A tryptophan, with leucines and a phenylalanine for company, marks this largely helical site on a TetR family transcriptional regulator from Actinomycetes. The binder was a nanobody, numbered here sequentially along its chain. All structures and effects on binding were computed by a model, not measured.

Target sequence: MPDVTEPADRLLDCVLDLLVAEGYEGISIRRVATAAGVSIGAVQHHFATKDALLAAAMDRVSQQFQERLERRIAPGAGPGEWLRAVGDELVSTGEERRPASVIWLVRMARAAVHEPTAEVHRREWQQVEDLLAQLVAAARPDLAEEAVRDEATVLLALLDGLAGAVAVEPGRVPAERAEALVARHLDALLDPTRPPA

Starting nanobody: QVQLQESGGGSVQAGGSLTLSCAASGYIPRLSRMGWFRQAPGKENEGVAAILLADGIPTYADSVKGRFTISRDNAKDTVYLRMNSLKPEDTAIYYCASQNVFNVNREDSLYWGQGTQVTVSS

Backbone model:
Amino acid sequence: MPDVTEPADRLLDCVLDLLVAEGYEGISIRRVATAAGVSIGAVQHHFATKDALLAAAMDRVSQQFQERLERRIAPGAGPGEWLRAVGDELVSTGEERRPASVIWLVRMARAAVHEPTAEVHRREWQQVEDLLAQLVAAARPDLAEEAVRDEATVLLALLDGLAGAVAVEPGRVPAERAEALVARHLDALLDPTRPPA
Amino acid sequence: QVQLQESGGGSVQAGGSLTLSCAASGYIPRLSRMGWFRQAPGKENEGVAAILLADGIPTYADSVKGRFTISRDNAKDTVYLRMNSLKPEDTAIYYCASQNVFNVNREDSLYWGQGTQVTVSS
Repeated sequence: MPDVTEPADRLLDCVLDLLVAEGYEGISIRRVATAAGVSIGAVQHHFATKDALLAAAMDRVSQQFQERLERRIAPGAGPGEWLRAVGDELVSTGEERRPASVIWLVRMARAAVHEPTAEVHRREWQQVEDLLAQLVAAARPDLAEEAVRDEATVLLALLDGLAGAVAVEPGRVPAERAEALVARHLDALLDPTRPPA
Repeated sequence: QVQLQESGGGSVQAGGSLTLSCAASGYIPRLSRMGWFRQAPGKENEGVAAILLADGIPTYADSVKGRFTISRDNAKDTVYLRMNSLKPEDTAIYYCASQNVFNVNREDSLYWGQGTQVTVSS
């Protein structure tokens, strides 16, 4: 028997599929309704605008990312192990994870010209950078606070850039190469004999 | 719909100890910070201690460092605040809170408890 929340999840899955296949131009209330097998009014009840559809898609991607991390968490994992897990999941490698990178890129492009979307992105990425900084500080307690913040900012920029490159330029930066570059960067960051960059 | 329930508050003499617990009614994502705030009479809310559930690494307000210890039991979705060497200045209502690192813009990413009174007499 379907759950009361199942239609909302199905709507979001359809939004994700349309965004990945056709980008921002490919989504509309009507197209989502058709893909999900519901009335236009049912979609409009939940999502009044195209921007609301995009926001919901990004929220769903974030939720899926968190669910994947929760499944791979080992009891007693240290901060270095956590940094590697977060880095791997944020790079969004492989066909299964490509939708996350595509949807994030669509939101970034929208954020460049739409202030409410930009505000959401800034709050979310501040929290991600703060998490990375906390994990770096725990893994490298020898580093000063400023150096920890710098390493977190550089790491997040690296992850963002590689996720985008895999999504748009897979010939130049295939997923396997992006994964190796993240691993190499983290090997250097987590080596306690290495000075900060 | 997750609710946080504090317990362990009460009255104690200065120098004494108390342990607060905060149990969640359901699953808390491990990339969440759980912790304690307190509000003394006539004062603003003050962060006391927090722990990232994922790595178990705590942070503390300067006023409680060395005296308070926060810990977690992820199997029970519960965090504990062990308060030693209590001072009258620690008298406050202590609130448990949890915030998911991701989805910070969503209403369901932040949870608060009801508060528990800690009173430290001279």

Each candidate was built on the incumbent, the best design up to that point, and compared with it.

The first, Tyr27Ser, replaced a CDR1 tyrosine that hydrogen-bonded to target Glu70. It was predicted to improve binding and became the incumbent. Ser27 made no lasting contact, but nanobody Arg30 gained a salt bridge to Glu70 and hydrogen bonds to the target backbone at Glu70 and Ile73. The smaller residue may have let the arginine settle in.

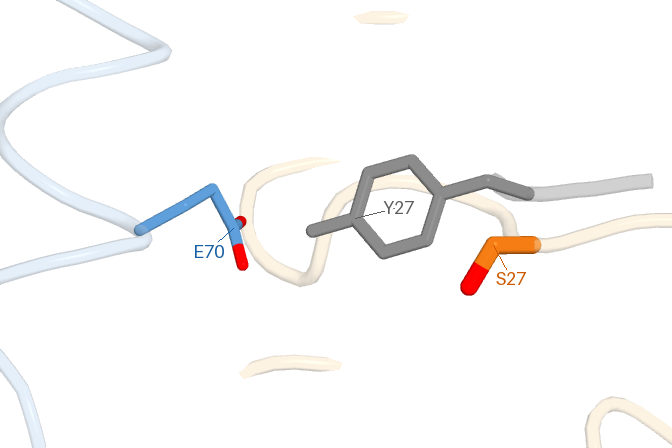
Tyr27Ser near Glu70, with the old side chain in gray, the new one in orange and target residues in blue. In every panel, a dashed line is a polar contact in that particular model; the description keeps to bonds found in a majority of the models.

Arg30Phe/Phe102Leu changed that arginine, which also touched target Ala74 and Trp82, and a CDR3 phenylalanine lying against target Phe65, Gln66, Val128 and Leu131. The modelled interface deteriorated sharply, leaving no reliable placement. Phenylalanine cannot reproduce arginine's polar bonds, and leucine fills less space than an aromatic ring, so either could have been responsible.

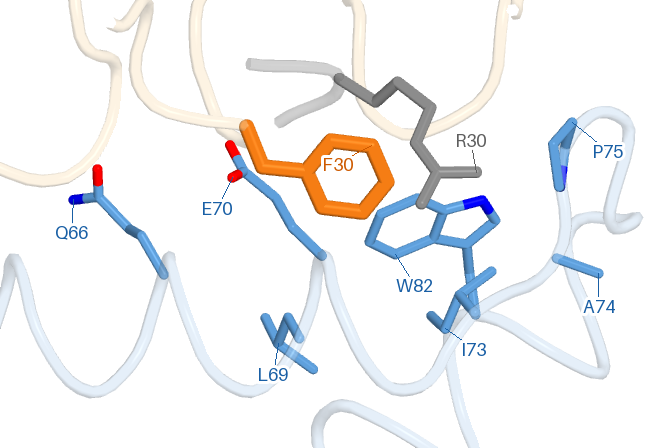
Arg30Phe with target Glu70, Ile73, Ala74 and Trp82.

Phe102Tyr/Val104Glu altered the same ring and a CDR3 valine resting on target Arg123, Glu124 and Gln127. It was predicted to impair binding severely, and no convincing complex emerged. A hydroxyl among hydrophobic residues and a carboxylate beside Glu124 were both plausible liabilities.

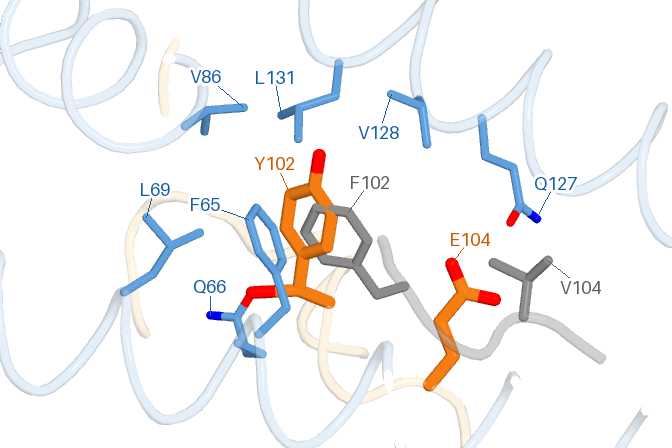
Phe102Tyr/Val104Glu with target Phe65, Gln127, Val128 and Leu131.

Arg106Asp reversed the charge of a CDR3 residue lying against target Asp59. The modelled interface deteriorated. Asp106 only grazed target Arg123, and nanobody Asn103 lost its hydrogen bond to the Asp59 backbone. Repulsion between the aspartates probably pushed this part of the loop away.

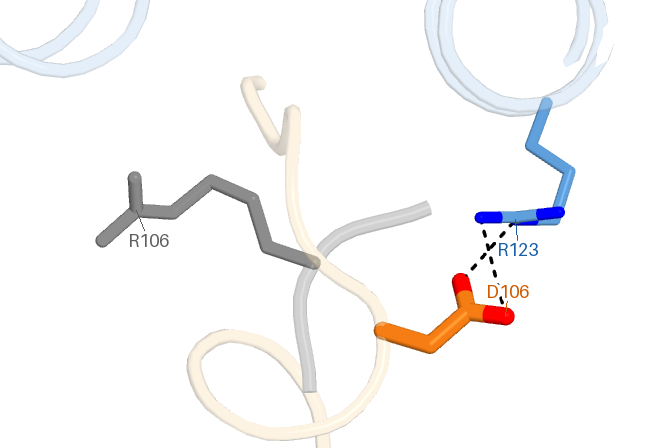
Arg106Asp near target Arg123, with the old binder laid onto the new pose.

Val101Thr/Phe102Asp replaced a CDR3 valine touching target Gln127 and Leu131, along with the phenylalanine next to it. Predicted binding was greatly impaired, and the model could not place the nanobody with confidence. Both substitutions brought polar groups to a hydrophobic patch, where shedding water would likely be costly.

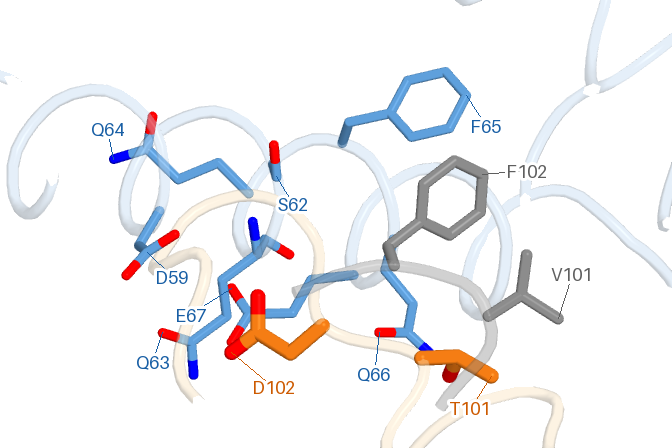
Val101Thr/Phe102Asp laid onto the earlier design's pose, near target Ser62, Phe65 and Gln66.

Ser27Tyr/Asn105Asp restored the tyrosine where serine had no stable partner, and changed a CDR3 asparagine hydrogen-bonded to target Arg123, Glu124 and the Val120 backbone. The modelled interface deteriorated heavily, with no dependable pose. Tyr27 had been compatible with docking at the start, which cast suspicion on the aspartate: it lacks the amide's hydrogen-bond donor and could repel Glu124.

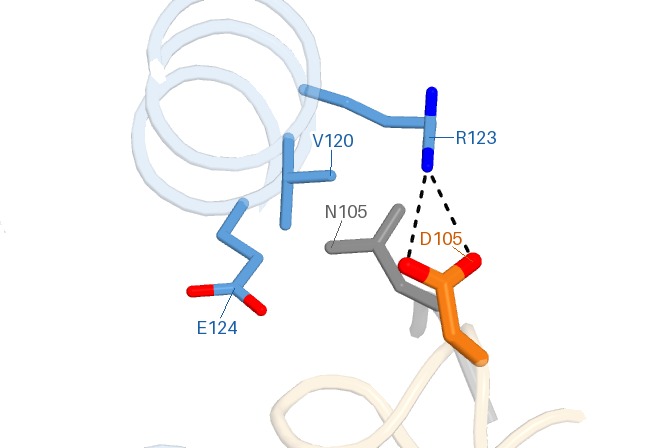
Asn105Asp with target Val120, Arg123 and Glu124.

Asn103Arg/Leu110Arg involved two CDR3 residues, an asparagine that touched target Ser62 and bonded to the Asp59 backbone, and a leucine with no persistent contact. The pair was predicted to improve binding and was carried forward. Arg103 formed a salt bridge with Asp59 and leaned on target Gln63, while Arg110 stayed clear. Nanobody Arg106 also paired with Asp59 and Phe102 reached target Leu69, although Arg33 lost a hydrogen bond to target Gln127. Charge complementarity seemed the likeliest explanation, but neither substitution was tested alone.

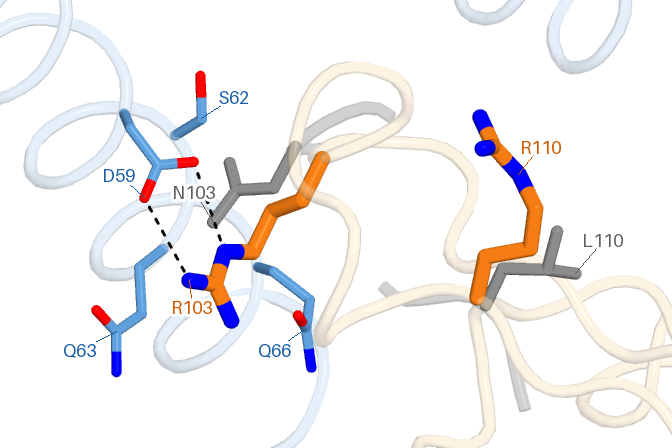
Asn103Arg/Leu110Arg with target Asp59, Ser62 and Gln63.

Asp55His/Phe102Lys exchanged a CDR2 aspartate hydrogen-bonded to target Gln134 and the ring nestled between target Phe65 and Leu131. A steep deterioration of the modelled interface followed, with no credible docking. Burying lysine's charge there would probably be expensive, though the histidine may have contributed.

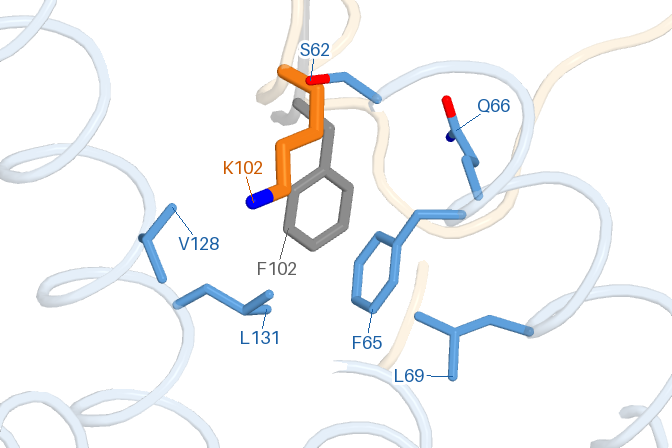
Phe102Lys with target Phe65, Leu69, Val128 and Leu131.

Phe102Trp/Arg103Lys enlarged that ring and swapped the arginine bridging to target Asp59. This candidate was predicted to impair binding. Trp102 kept target Phe65, Gln66 and Val128 but lost Leu69 and Leu131, and Lys103 merely brushed Gln63, without the salt bridge. Nanobody Leu31 also left Leu69, while Ile57 picked up target Ala138. Preserving aromaticity and charge apparently did not preserve fit.

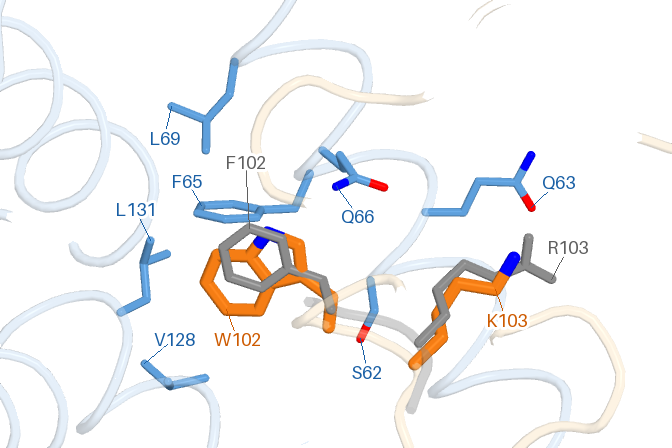
Phe102Trp/Arg103Lys with target Gln63, Phe65, Val128 and Leu131.

Ala54Arg/Phe102Asp replaced a CDR2 alanine set against target Trp82 and, again, the ring in the Phe65 patch. The modelled interface deteriorated drastically and the nanobody's position became uncertain. Each substitution put a charge on a nonpolar surface, so either might have sufficed.

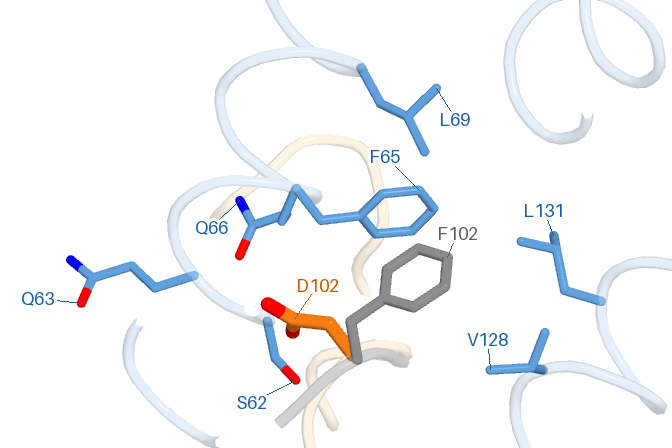
Phe102Asp laid onto the earlier design's pose, near target Phe65, Val128 and Leu131.

Asp55Lys/Asn105Arg changed the hydrogen-bonding partners of target Gln134 and of target Val120, Arg123 and Glu124. It was predicted to impair binding badly, yielding no trustworthy complex. Arginine may have been too long for the asparagine's niche and too close to Arg123, but the lysine's share was unresolved.

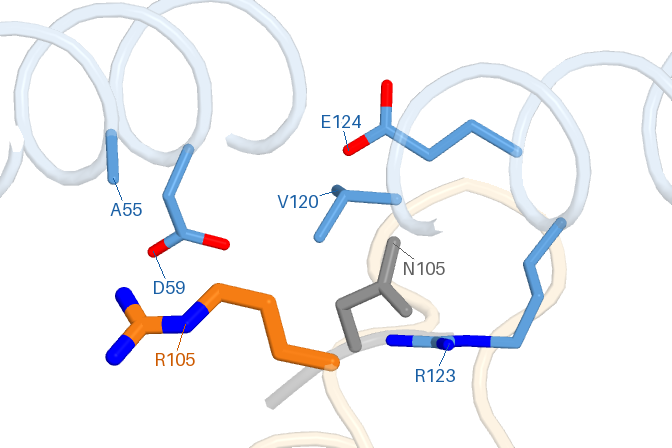
Asn105Arg with target Val120, Arg123 and Glu124.

Asp55Gly/Val104Ile removed the side chain bonded to target Gln134 and extended the valine lying on target Arg123, Glu124 and Gln127. The modelled interface improved, making this the incumbent. Ile104 kept the same neighbours, and Gly55 skimmed target Ala77 and Trp82. Nanobody Arg33 regained Gln127 and Ile57 settled on target Leu135 and Ala138, while Phe102 gave up Gln66 and Leu69. A more flexible CDR2 or fuller packing at 104 could explain the gain. Either way, the Asp55 hydrogen bond appeared dispensable.

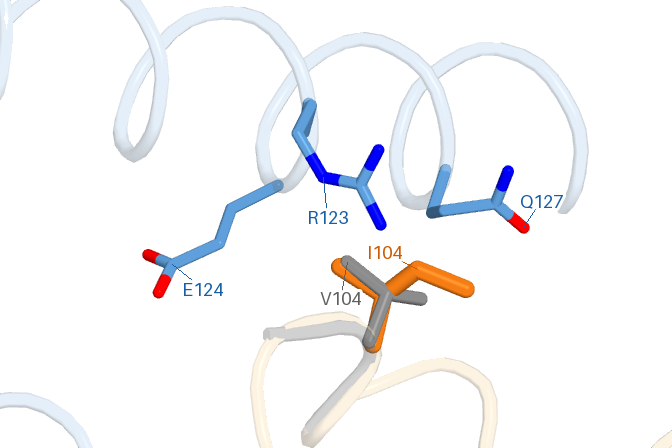
Val104Ile with target Arg123, Glu124 and Gln127.

Leu52Ala shortened a CDR2 side chain in contact with target Leu131 and Gln134. On its own, it was predicted to impair binding greatly. Ala52 scarcely reached Gln134, and nanobody Leu31 lost both Leu131 and its backbone hydrogen bond to target Glu70, although Arg30 gained packing against target Ile73. The leucine seemed to support a hydrophobic cluster shared by CDR1 and CDR2.

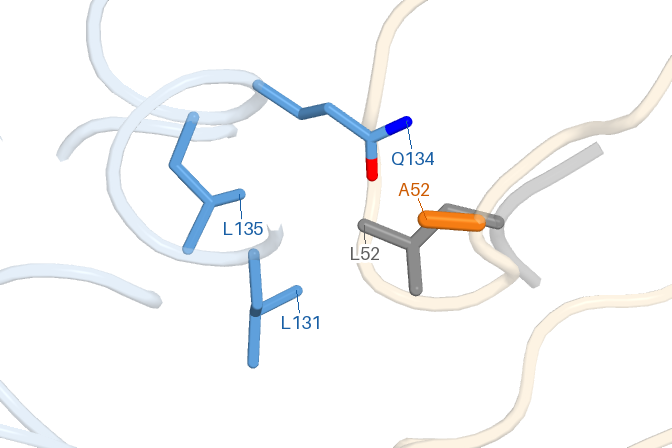
Leu52Ala with target Leu131, Gln134 and Leu135.

Arg33Asn/Leu52Ser changed that leucine and a CDR1 arginine hydrogen-bonded to target Gln127 and Gln134. The modelled interface deteriorated markedly and the nanobody shifted. Both new residues only glanced off Gln134. Nanobody Leu53 moved onto target Trp82 and Leu131, and Phe102 regained Gln66, but Leu31 lost the same contacts as before and Arg30 released the Ala74 backbone. Lost bulk at 52 may have been enough, so the cost of Arg33Asn remained unclear.

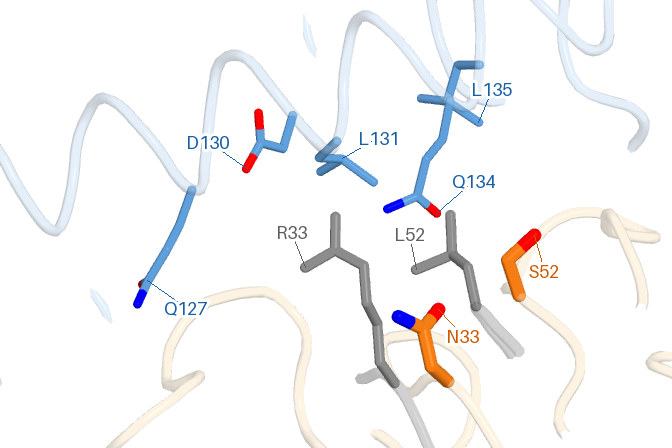
Arg33Asn/Leu52Ser with target Gln127, Leu131 and Gln134.

Ala54Ile added bulk to the alanine facing target Trp82. Binding was predicted to be impaired. Ile54 touched Trp82, Leu131 and Leu135, yet nanobody Asn105 lost its hydrogen bond to the target's Val120 backbone. The local contacts did not explain the result, though the larger residue may have tilted the nanobody.

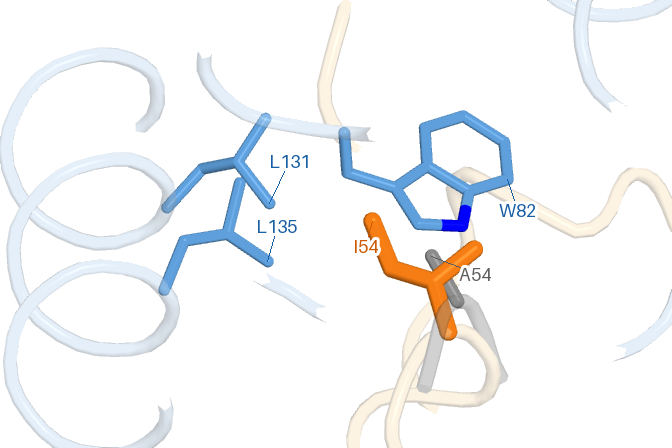
Ala54Ile with target Trp82, Leu131 and Leu135.

Leu52Arg/Asn100Ser replaced the leucine on target Leu131 and Gln134 and a CDR3 asparagine hydrogen-bonded to target Gln66. The modelled interface deteriorated severely, with no well-defined pose. Together with the alanine and serine variants, this suggested that 52 needed hydrophobic bulk, although shortening Asn100 could also have hurt.

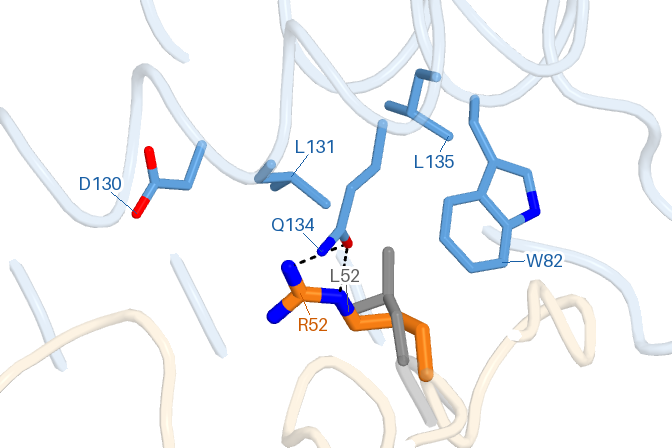
Leu52Arg with target Trp82, Leu131, Gln134 and Leu135.

Pro29Tyr/Leu31Tyr changed a CDR1 proline touching target Gln66 and a leucine surrounded by target Gln66, Leu69, Trp82 and Leu131. The prediction was a large impairment of binding, without a reliable placement. The rings may have crowded the site, and losing proline may have loosened the loop.

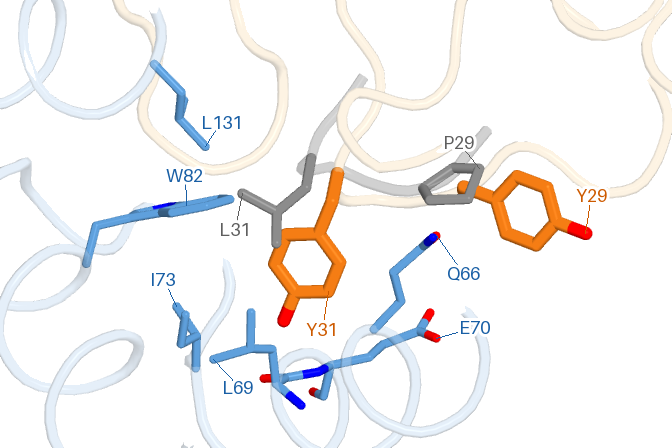
Pro29Tyr/Leu31Tyr with target Gln66, Leu69, Trp82 and Leu131.

Thr59Ile/Val101Gly replaced a CDR2 threonine that just reached target Gln134 and the valine on target Gln127 and Leu131. The modelled interface deteriorated substantially. Ile59 remained marginal and Gly101 only brushed target Gln66. Nanobody Phe102 moved onto Gln127 and Ile104 reached target Ser62 and Trp125, while Leu31, Arg33 and Leu52 each lost a contact. Removing the valine probably let CDR3 rearrange, though this was not tested separately.

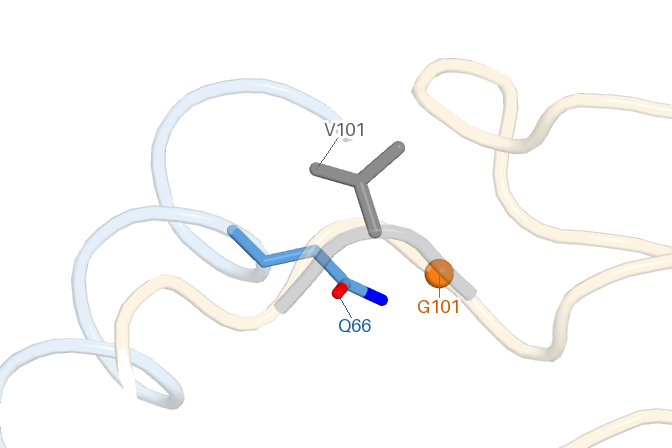
Val101Gly near target Gln66, with the old binder laid onto the new pose.

The best design overall carried Tyr27Ser/Asp55Gly/Asn103Arg/Val104Ile/Leu110Arg. It was predicted to bind far better than the starting nanobody, with moderate confidence in the modelled interface.

Final nanobody: QVQLQESGGGSVQAGGSLTLSCAASGSIPRLSRMGWFRQAPGKENEGVAAILLAGGIPTYADSVKGRFTISRDNAKDTVYLRMNSLKPEDTAIYYCASQNVFRINREDSRYWGQGTQVTVSS

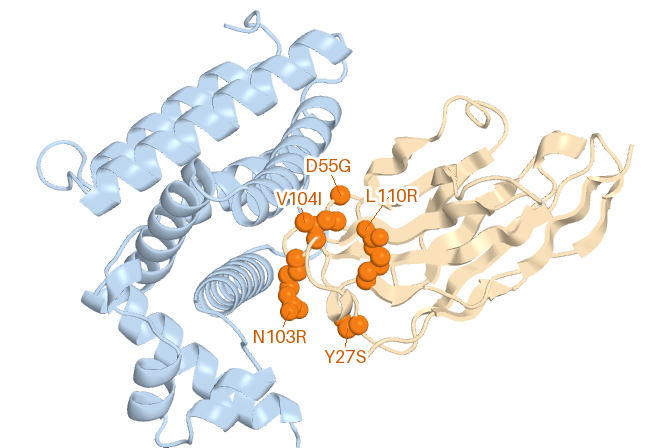
The whole final complex, with the target in pale blue, the binder in pale orange and side chains that differ from the start as orange spheres.

For this target, the predictions favored a snug hydrophobic centre, with nanobody Leu31, Leu52, Val101 and Phe102 gathered around target Leu131 and reaching Phe65, Leu69, Trp82 and Val128. The clearest evidence was for Leu52, since the others were only changed in pairs. Small residues suited nanobody positions 27 and 54, glycine was accommodated at 55, and a branched aliphatic residue fitted 104.

Around that centre, the predictions favored arginines facing the target's acids: Arg30 at Glu70 and its adjoining loop, and Arg103 and Arg106 at Asp59. The best design also kept Arg33 on target Gln127 and Gln134, and the neutral amide of Asn105 between target Val120, Arg123 and Glu124. The things to avoid, by these predictions, were charged or polar groups in the hydrophobic centre, shrinking 52 or 101, added bulk at 31, 54 or 102, a charge of either sign at 105, and an acid facing target Asp59.